# Editing a minibinder against a YoeB toxin

The target is a type II toxin-antitoxin system YoeB family toxin from Lactiplantibacillus.

Target sequence: MIFESLDEIEKLPVKYQVIPYKKVVTKDLPKLDRLNLRSDFDEIVEILRRKPQAHLRHNEKLSGYTSQGQRSMRINQKHRVVFSIGKTEVFIWSAWGHYTKR

Starting binder: KVKLSVEQKRALRDAIEAIDDFFAFDLDPEGGNGSPEVLALEDAVFERIYALLEALGLEDVLIGTDPDDPDFELNKPATPAEARRASRRFLQ

Co-folded model of the target and the binder:
Amino acid sequence: MIFESLDEIEKLPVKYQVIPYKKVVTKDLPKLDRLNLRSDFDEIVEILRRKPQAHLRHNEKLSGYTSQGQRSMRINQKHRVVFSIGKTEVFIWSAWGHYTKR
Amino acid sequence: KVKLSVEQKRALRDAIEAIDDFFAFDLDPEGGNGSPEVLALEDAVFERIYALLEALGLEDVLIGTDPDDPDFELNKPATPAEARRASRRFLQ
């Protein structure tokens, strides 16, 4: 099965440090807070710190001119969390707006 | 390839970000404002903007990679103090 449940993911141990870019903490999160979307963002972070390749929130690999091994998960139909997976870190590059075309 | 100053690139990025903010300022993130037809039109707007930037050699406007851009520092990982202030979940 290529899909997983949040309940199962939340039982997994924390394996990654989630490290946001400065844009995320200074620009993106305040905007998400204004729209009451912080809980959706927080749920994504809980997934990322345990199993960032989990098939949840439409997790997909990004392509195009900005592709540096980045992936995205959806906050909603309009906003995505863009992230990359390192050995022991997950970097969040963006949490607001659209990624370029796929 | 078109050459723009740092100030011109920032003005262009600010305009694109304002358009993105306008489309994203949706009071019902799961409801009618996000119909498939509206979302498709929104995607088409950004697809055309990005294609224009690529055709002009200006794709770096979107990623803020110019060191002289005041927003250049925003494209770096947050410090531990900044991250922890934003969420207990970071850096854990």

All structures and binding outcomes here are computational estimates, and none has been measured.

## The loop beside the target's Lys22 and the flanking helices

Problem: The binder's Leu74 lies against the target's Lys22, Lys23 and Lys27, with a backbone hydrogen bond to Lys23. What does histidine in its place do?

Solution: Computed binding drops sharply, and the starting design remains the running best. No reliable pose emerges. Leucine probably suits the greasy stems of these lysines better than a polar ring does.

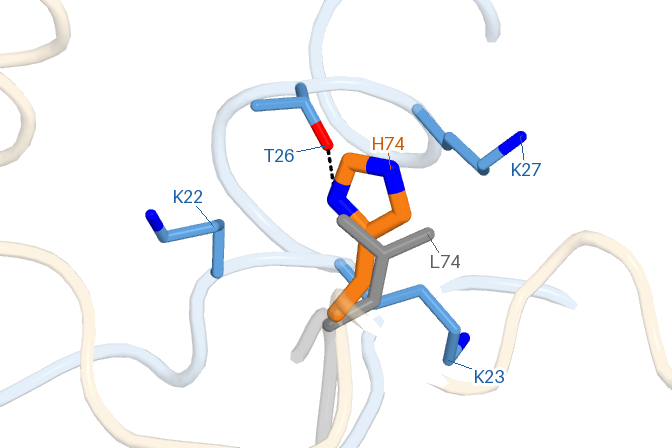
Histidine in place of Leu74 near the target's Lys22, Lys23 and Lys27, with the old side chain gray, the new one orange and target residues blue. Here and below, any dashes link polar atoms that lie close in one sampled model; the text goes by what most predictions agree on, which may be fewer bonds.

Problem: Tyr50, in the binder's second helix, only grazes the target's His98 and Thr100. How does aspartate fare there?

Solution: It is a poorer predicted binder, with an uncertain pose, and is dropped. Such light contacts hardly explain this, though aspartate may destabilize the helix.

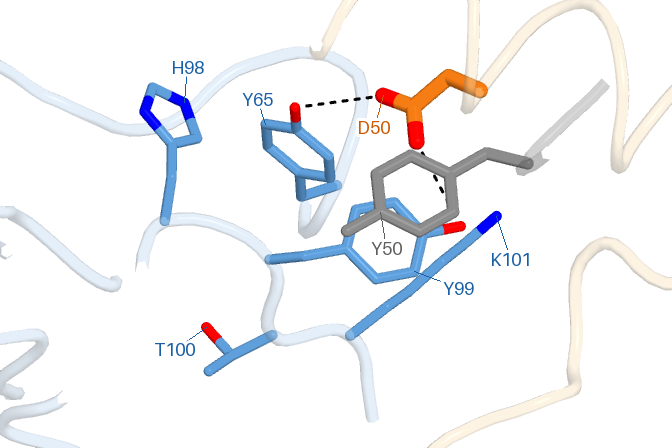
Aspartate in place of Tyr50, near the target's His98, Tyr99 and Thr100.

Problem: The binder's Pro29 brushes the target's Asn76, while its Lys76 bonds backbone to backbone with the target's Lys22. What about alanine in place of Pro29 and phenylalanine in place of Lys76?

Solution: The pair comes out far behind in the prediction, without a dependable pose. Either edit could reshape its loop.

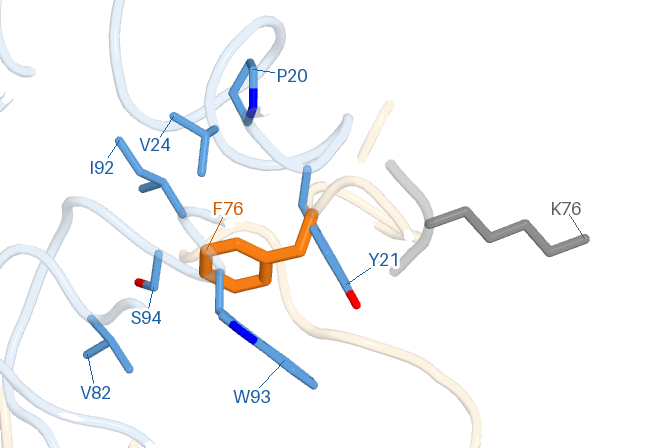
Phenylalanine in place of Lys76, laid onto the earlier pose near the target's Pro20 and Tyr21.

Problem: Phe25, in the binder's first helix, rests on the target's Arg34 and Leu35, and the binder's Glu73 skims the target's Lys22. What follows from leucine in place of Phe25 and phenylalanine in place of Glu73?

Solution: The modelled interaction gets much weaker, and the pose is unresolved. Losing the broad ring at 25 may matter, but neither edit is isolated.

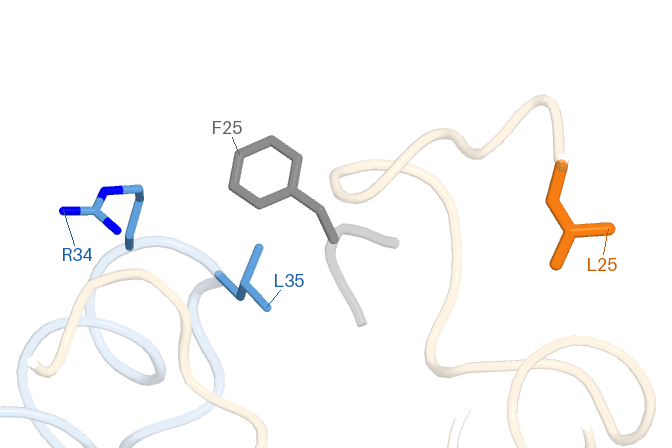
Leucine in place of Phe25, laid onto the earlier pose beside the target's Arg34 and Leu35.

Problem: The binder's Glu42 touches the target's His98, Glu73 skims its Lys22, and Pro77 sits on its Tyr21 and Phe91. What if methionine goes in place of Glu42, arginine in place of Glu73 and glutamate in place of Pro77?

Solution: Computed binding goes down, so none is kept. Met42 reaches the target's Lys78 and Arg73 bonds to its Lys22 backbone, but the pose shifts. Glu77 finds no lasting partner and the binder's Leu74 leaves the target's Lys22 and Lys23, losses that may outweigh the gains.

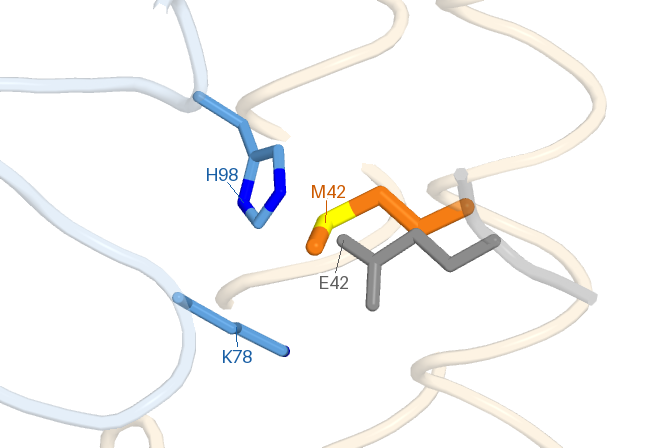
Methionine in place of Glu42, beside the target's Lys78 and His98.

Problem: How does methionine alone do in place of the binder's Pro77, against the target's Tyr21 and Phe91?

Solution: This candidate is a far poorer predicted binder, with no trustworthy pose. Methionine is also hydrophobic, so proline's compact shape and rigid backbone are probably what count.

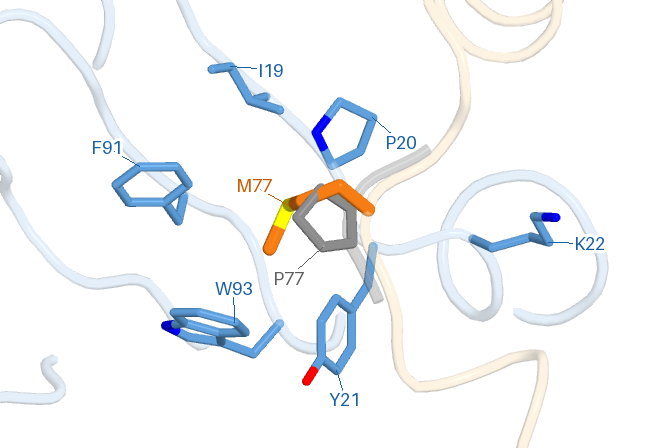
Methionine in place of Pro77, near the target's Tyr21 and Phe91.

## The helices and the tail

Problem: The binder's Asp14 has no lasting target contact, while Ala86, in its fourth helix, touches the target's Val25 and bonds through its backbone to Arg38. What about lysine in place of Asp14 and leucine in place of Ala86?

Solution: The modelled interaction gets stronger, making this the running best. Leu86 keeps Val25 but loses the Arg38 bond, and Lys14 sits near the target's like-charged Lys27, so neither explains the gain directly. Changes elsewhere may: the binder's Asp20 takes over from Asp21 in bonding to the target's Trp96, and Glu73 forms a salt bridge with its Lys22.

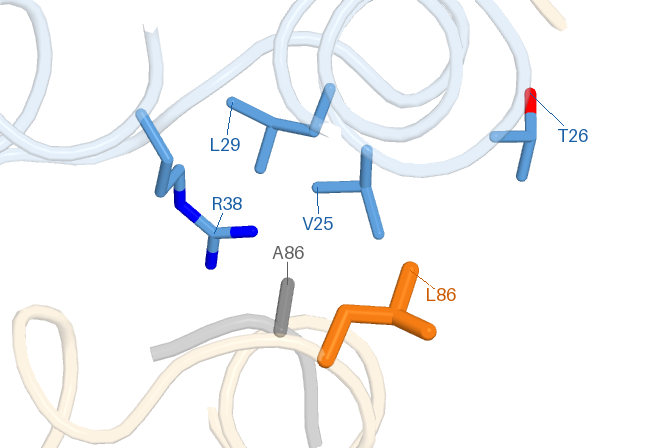
Leucine in place of Ala86, near the target's Val25 and Arg38.

Problem: The binder's Asp21 forms a salt bridge with the target's Lys31. What happens with histidine in its place?

Solution: Computed binding goes up, and the edit joins the running best. His21 merely grazes the target's Arg34, and the contacts offer no clear explanation. That salt bridge is evidently dispensable in the model.

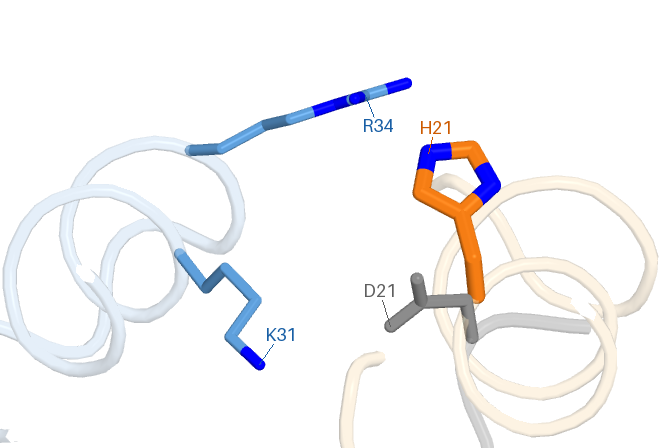
Histidine in place of Asp21, near the target's Lys31 and Arg34.

Problem: The binder's Lys14 is near the target's Lys27, and Glu42 now forms a salt bridge with its Lys78. How does arginine do in place of both?

Solution: The candidate falls far behind in the prediction. Arg14 still faces a like charge, while Arg42 loses the bridge and only brushes Lys78. That charge reversal is the likelier cause.

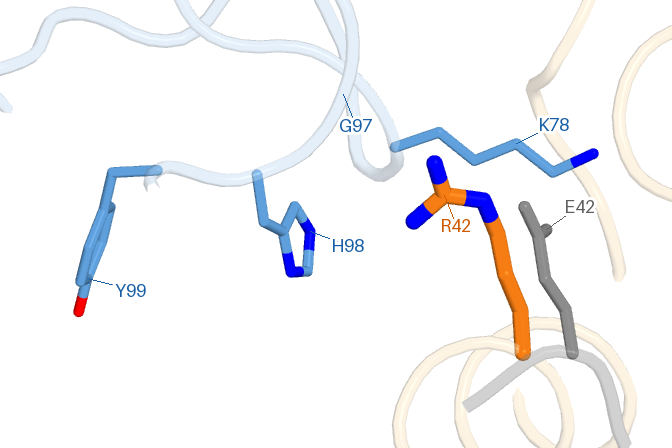
Arginine in place of Glu42, near the target's Lys78 and His98.

Problem: Leu91, in the binder's tail, has no persistent target contact in the running best. What does glycine in its place do?

Solution: Computed binding goes down steeply, and the edit is set aside. Gly91 finds no partner either. The pose shifts, and the first helix loses contacts with the target's Lys27, Lys31 and Trp96, suggesting an indirect effect.

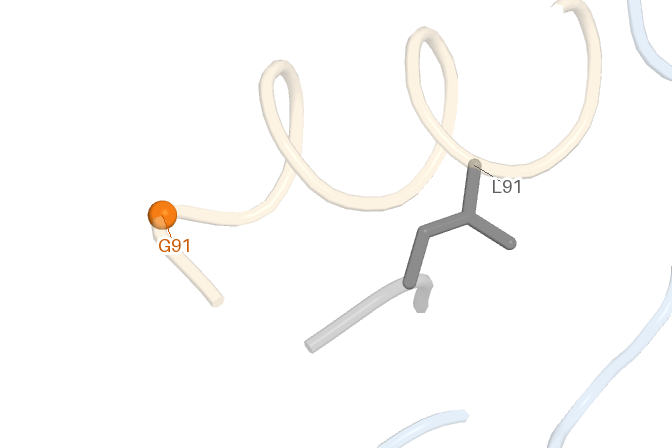
Glycine in place of Leu91, with the old binder laid onto the new pose and no target residue close enough to draw.

Problem: The binder's Glu73 pairs with the target's Lys22, Leu86 touches its Val25, and Leu91 is unengaged. What about aspartate in place of Glu73, alanine in place of Leu86 and glycine in place of Leu91?

Solution: Together they make a better predicted binder and the new running best. Asp73 gives up the salt bridge, but Ala86 regains the backbone bond to the target's Arg38, and Gly91 bonds to its Val18 backbone. Since glycine alone scores poorly, its effect depends on context; the smaller residue at 86 may let the tail settle.

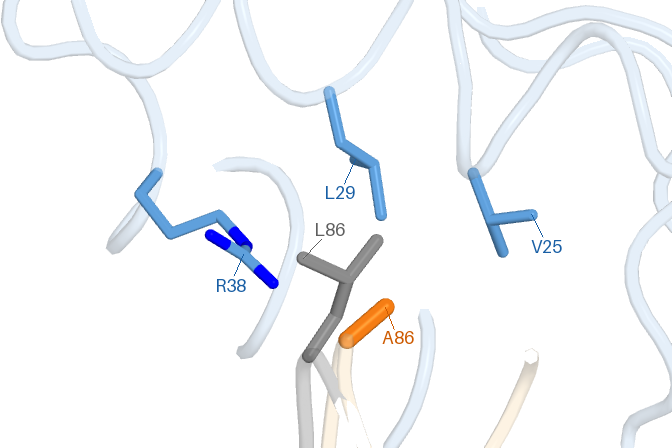
Alanine in place of Leu86, near the target's Val25, Leu29 and Arg38.

Problem: Asp43, in the binder's second helix, hydrogen-bonds to the target's His98. How does valine fare in its place?

Solution: Computed binding is essentially unchanged, and the running best keeps aspartate. Val43 only skims His98, while the binder's His21 picks up the target's Lys31. The lost bond may be worth little, or be offset.

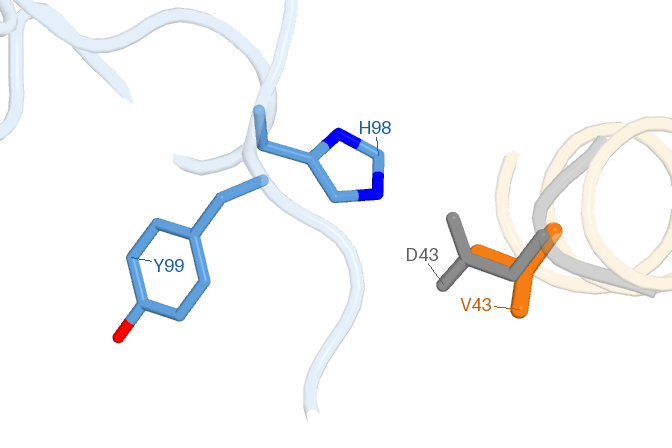
Valine in place of Asp43, near the target's His98 and Tyr99.

## The lysine patch and the Trp96 face of the target

Problem: The binder's Leu74 lies across the target's Lys22, Lys23 and Lys27, and Asn75 grazes its Tyr21. What comes of lysine in place of Leu74 and histidine in place of Asn75?

Solution: The modelled interaction weakens greatly. His75 reaches Lys23 and Lys74 keeps the backbone bond, but of the lysine side chains Lys74 packs only against Lys27, whose charge it shares. Repulsion and lost packing plausibly contribute.

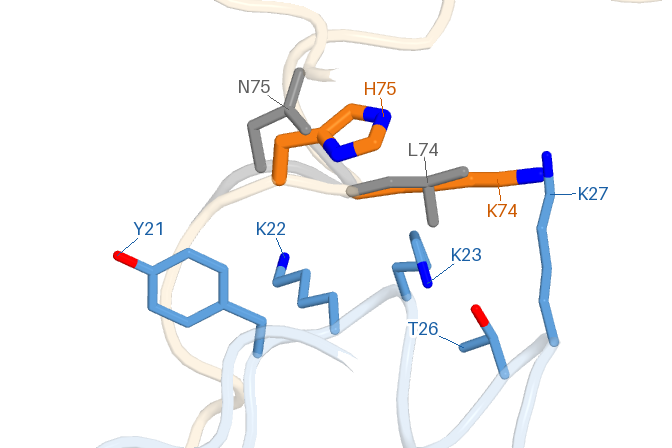
Lysine in place of Leu74 and histidine in place of Asn75, near the target's Lys22, Lys23 and Lys27.

Problem: The binder's Asp20 touches and hydrogen-bonds to the target's Trp96, and Gly91 bonds to its Val18 backbone. What about glutamine in place of Asp20 and asparagine in place of Gly91?

Solution: This is a much poorer predicted binder. Asn91 preserves the backbone bond, whereas Gln20 leaves Trp96 for the target's Tyr99, making position 20 the stronger suspect.

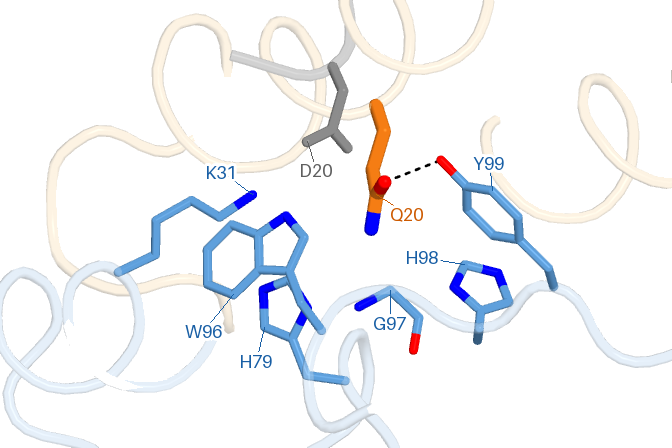
Glutamine in place of Asp20, near the target's Trp96 and Tyr99.

Problem: The binder's Leu74 covers the target's lysine patch, and Pro77 meets its Tyr21 and Phe91. How do asparagine in place of Leu74 and leucine in place of Pro77 fare?

Solution: Computed binding plunges, and no convincing pose remains. Both positions are sensitive to single edits, so either could be responsible.

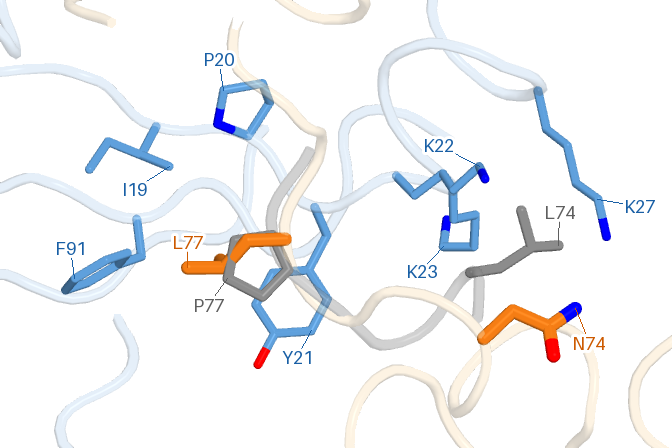
Asparagine in place of Leu74 and leucine in place of Pro77, near the target's Tyr21, Lys23 and Phe91.

Problem: The binder's Tyr50 now rests on the target's Tyr99, Pro77 on its Tyr21 and Phe91, and Arg89 forms salt bridges with its Asp42 and Glu46. What if valine goes in place of Tyr50, tyrosine in place of Pro77 and histidine in place of Arg89?

Solution: The trio comes out far behind in the prediction, with no reliable pose. Losing proline might suffice, though histidine also lacks arginine's reach and dependable charge.

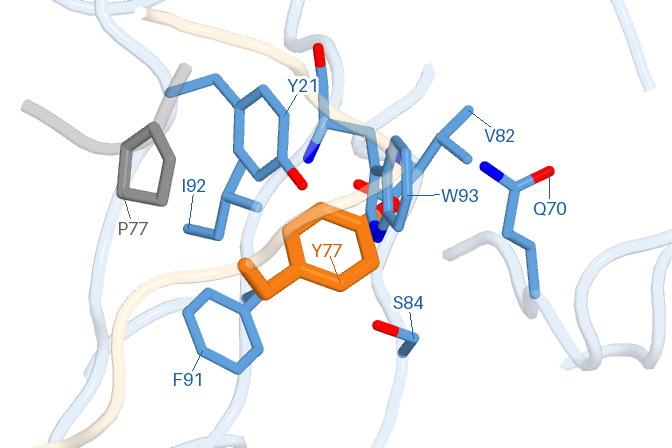
Tyrosine in place of Pro77, laid onto the earlier pose near the target's Tyr21 and Phe91.

Problem: The binder's Phe25 now nestles among the target's Lys31, Arg34, Leu35 and Trp96. What does arginine in its place do?

Solution: The modelled interaction gets far weaker. Arg25 holds no lasting contact, probably because this spot favors a hydrophobic ring and its positive rim repels arginine.

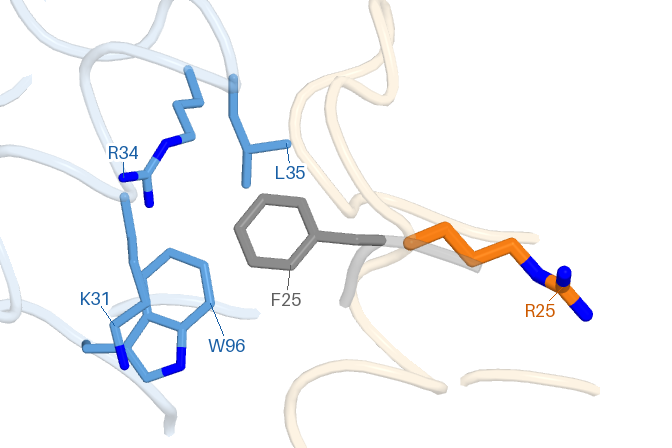
Arginine in place of Phe25, near the target's Lys31, Arg34, Leu35 and Trp96.

Problem: The binder's Glu42 touches and pairs with the target's Lys78, while Gly64 has no regular partner. What about aspartate in place of Glu42 and proline in place of Gly64?

Solution: The pair comes out ahead in the prediction and becomes the running best. Asp42 keeps the salt bridge, and the binder's Leu39 and Ile63 gain contacts with the target's Gln77 and Arg102, respectively. Pro64 stays unengaged but may stiffen its loop; the credit cannot be divided.

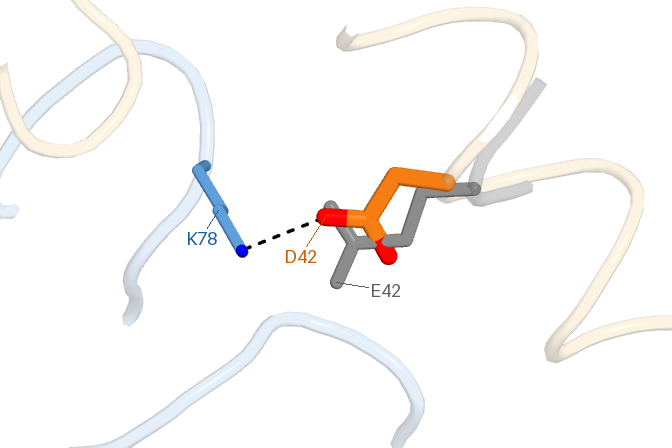
Aspartate in place of Glu42, beside the target's Lys78.

Problem: The binder's Asp20 bonds to the target's Trp96, and Ala83 sits against its Pro20. What follows from glycine in place of Asp20 and asparagine in place of Ala83?

Solution: Computed binding falls a long way, so neither is kept. Asn83 still touches Pro20, but Gly20 loses the Trp96 bond and only brushes the target's Tyr99. That loss, or glycine loosening the helix, could be responsible.

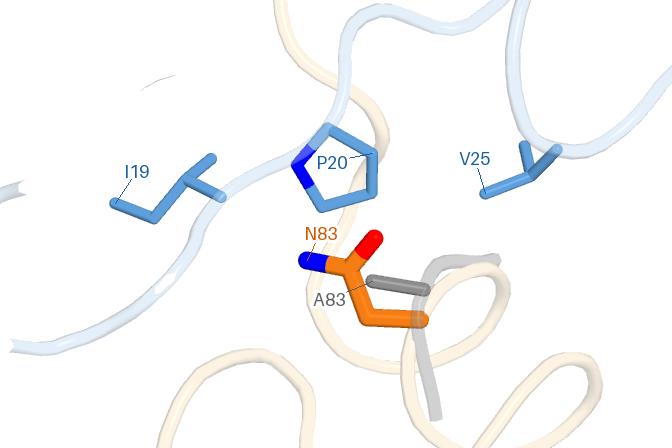
Asparagine in place of Ala83, near the target's Ile19, Pro20 and Val25.

## What this target wants

The overall best is a far better predicted binder than the start, with a confidently modelled interface. It carries lysine in place of Asp14, histidine in place of Asp21, aspartate in place of Glu42 and Glu73, proline in place of Gly64 and glycine in place of Leu91.

Final binder: KVKLSVEQKRALRKAIEAIDHFFAFDLDPEGGNGSPEVLALDDAVFERIYALLEALGLEDVLIPTDPDDPDFDLNKPATPAEARRASRRFGQ

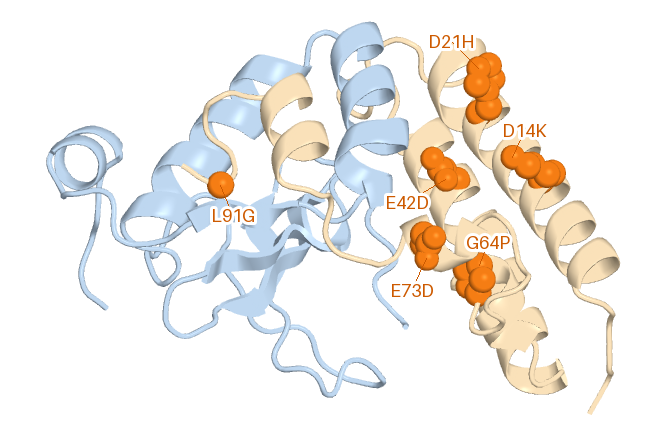
The final complex, with the target pale blue, the binder pale orange and side chains that differ from the start as orange spheres.

The predictions most clearly favor three nonpolar binder residues: Leu74 across the target's lysine stems, Pro77 against its Tyr21 and Phe91, and Phe25 beside its Leu35 and Trp96. Tyr50 also appears worth keeping.

With less certainty, since these edits come in combinations, they favor aspartate at binder position 20 for the target's Trp96 and an acid at 42 for its Lys78. At the tail, the best model has a small Ala86, Arg89 facing the target's Asp42 and Glu46, Phe90 in a hydrophobic patch that includes the target's Val18 and Phe41, and Gly91 bonding backbone to backbone.

The predictions argue against positive charge at binder positions 25, 42 and 74, polar residues at 74, any tested replacement of Pro77, and glycine at 91 without its accompanying edits.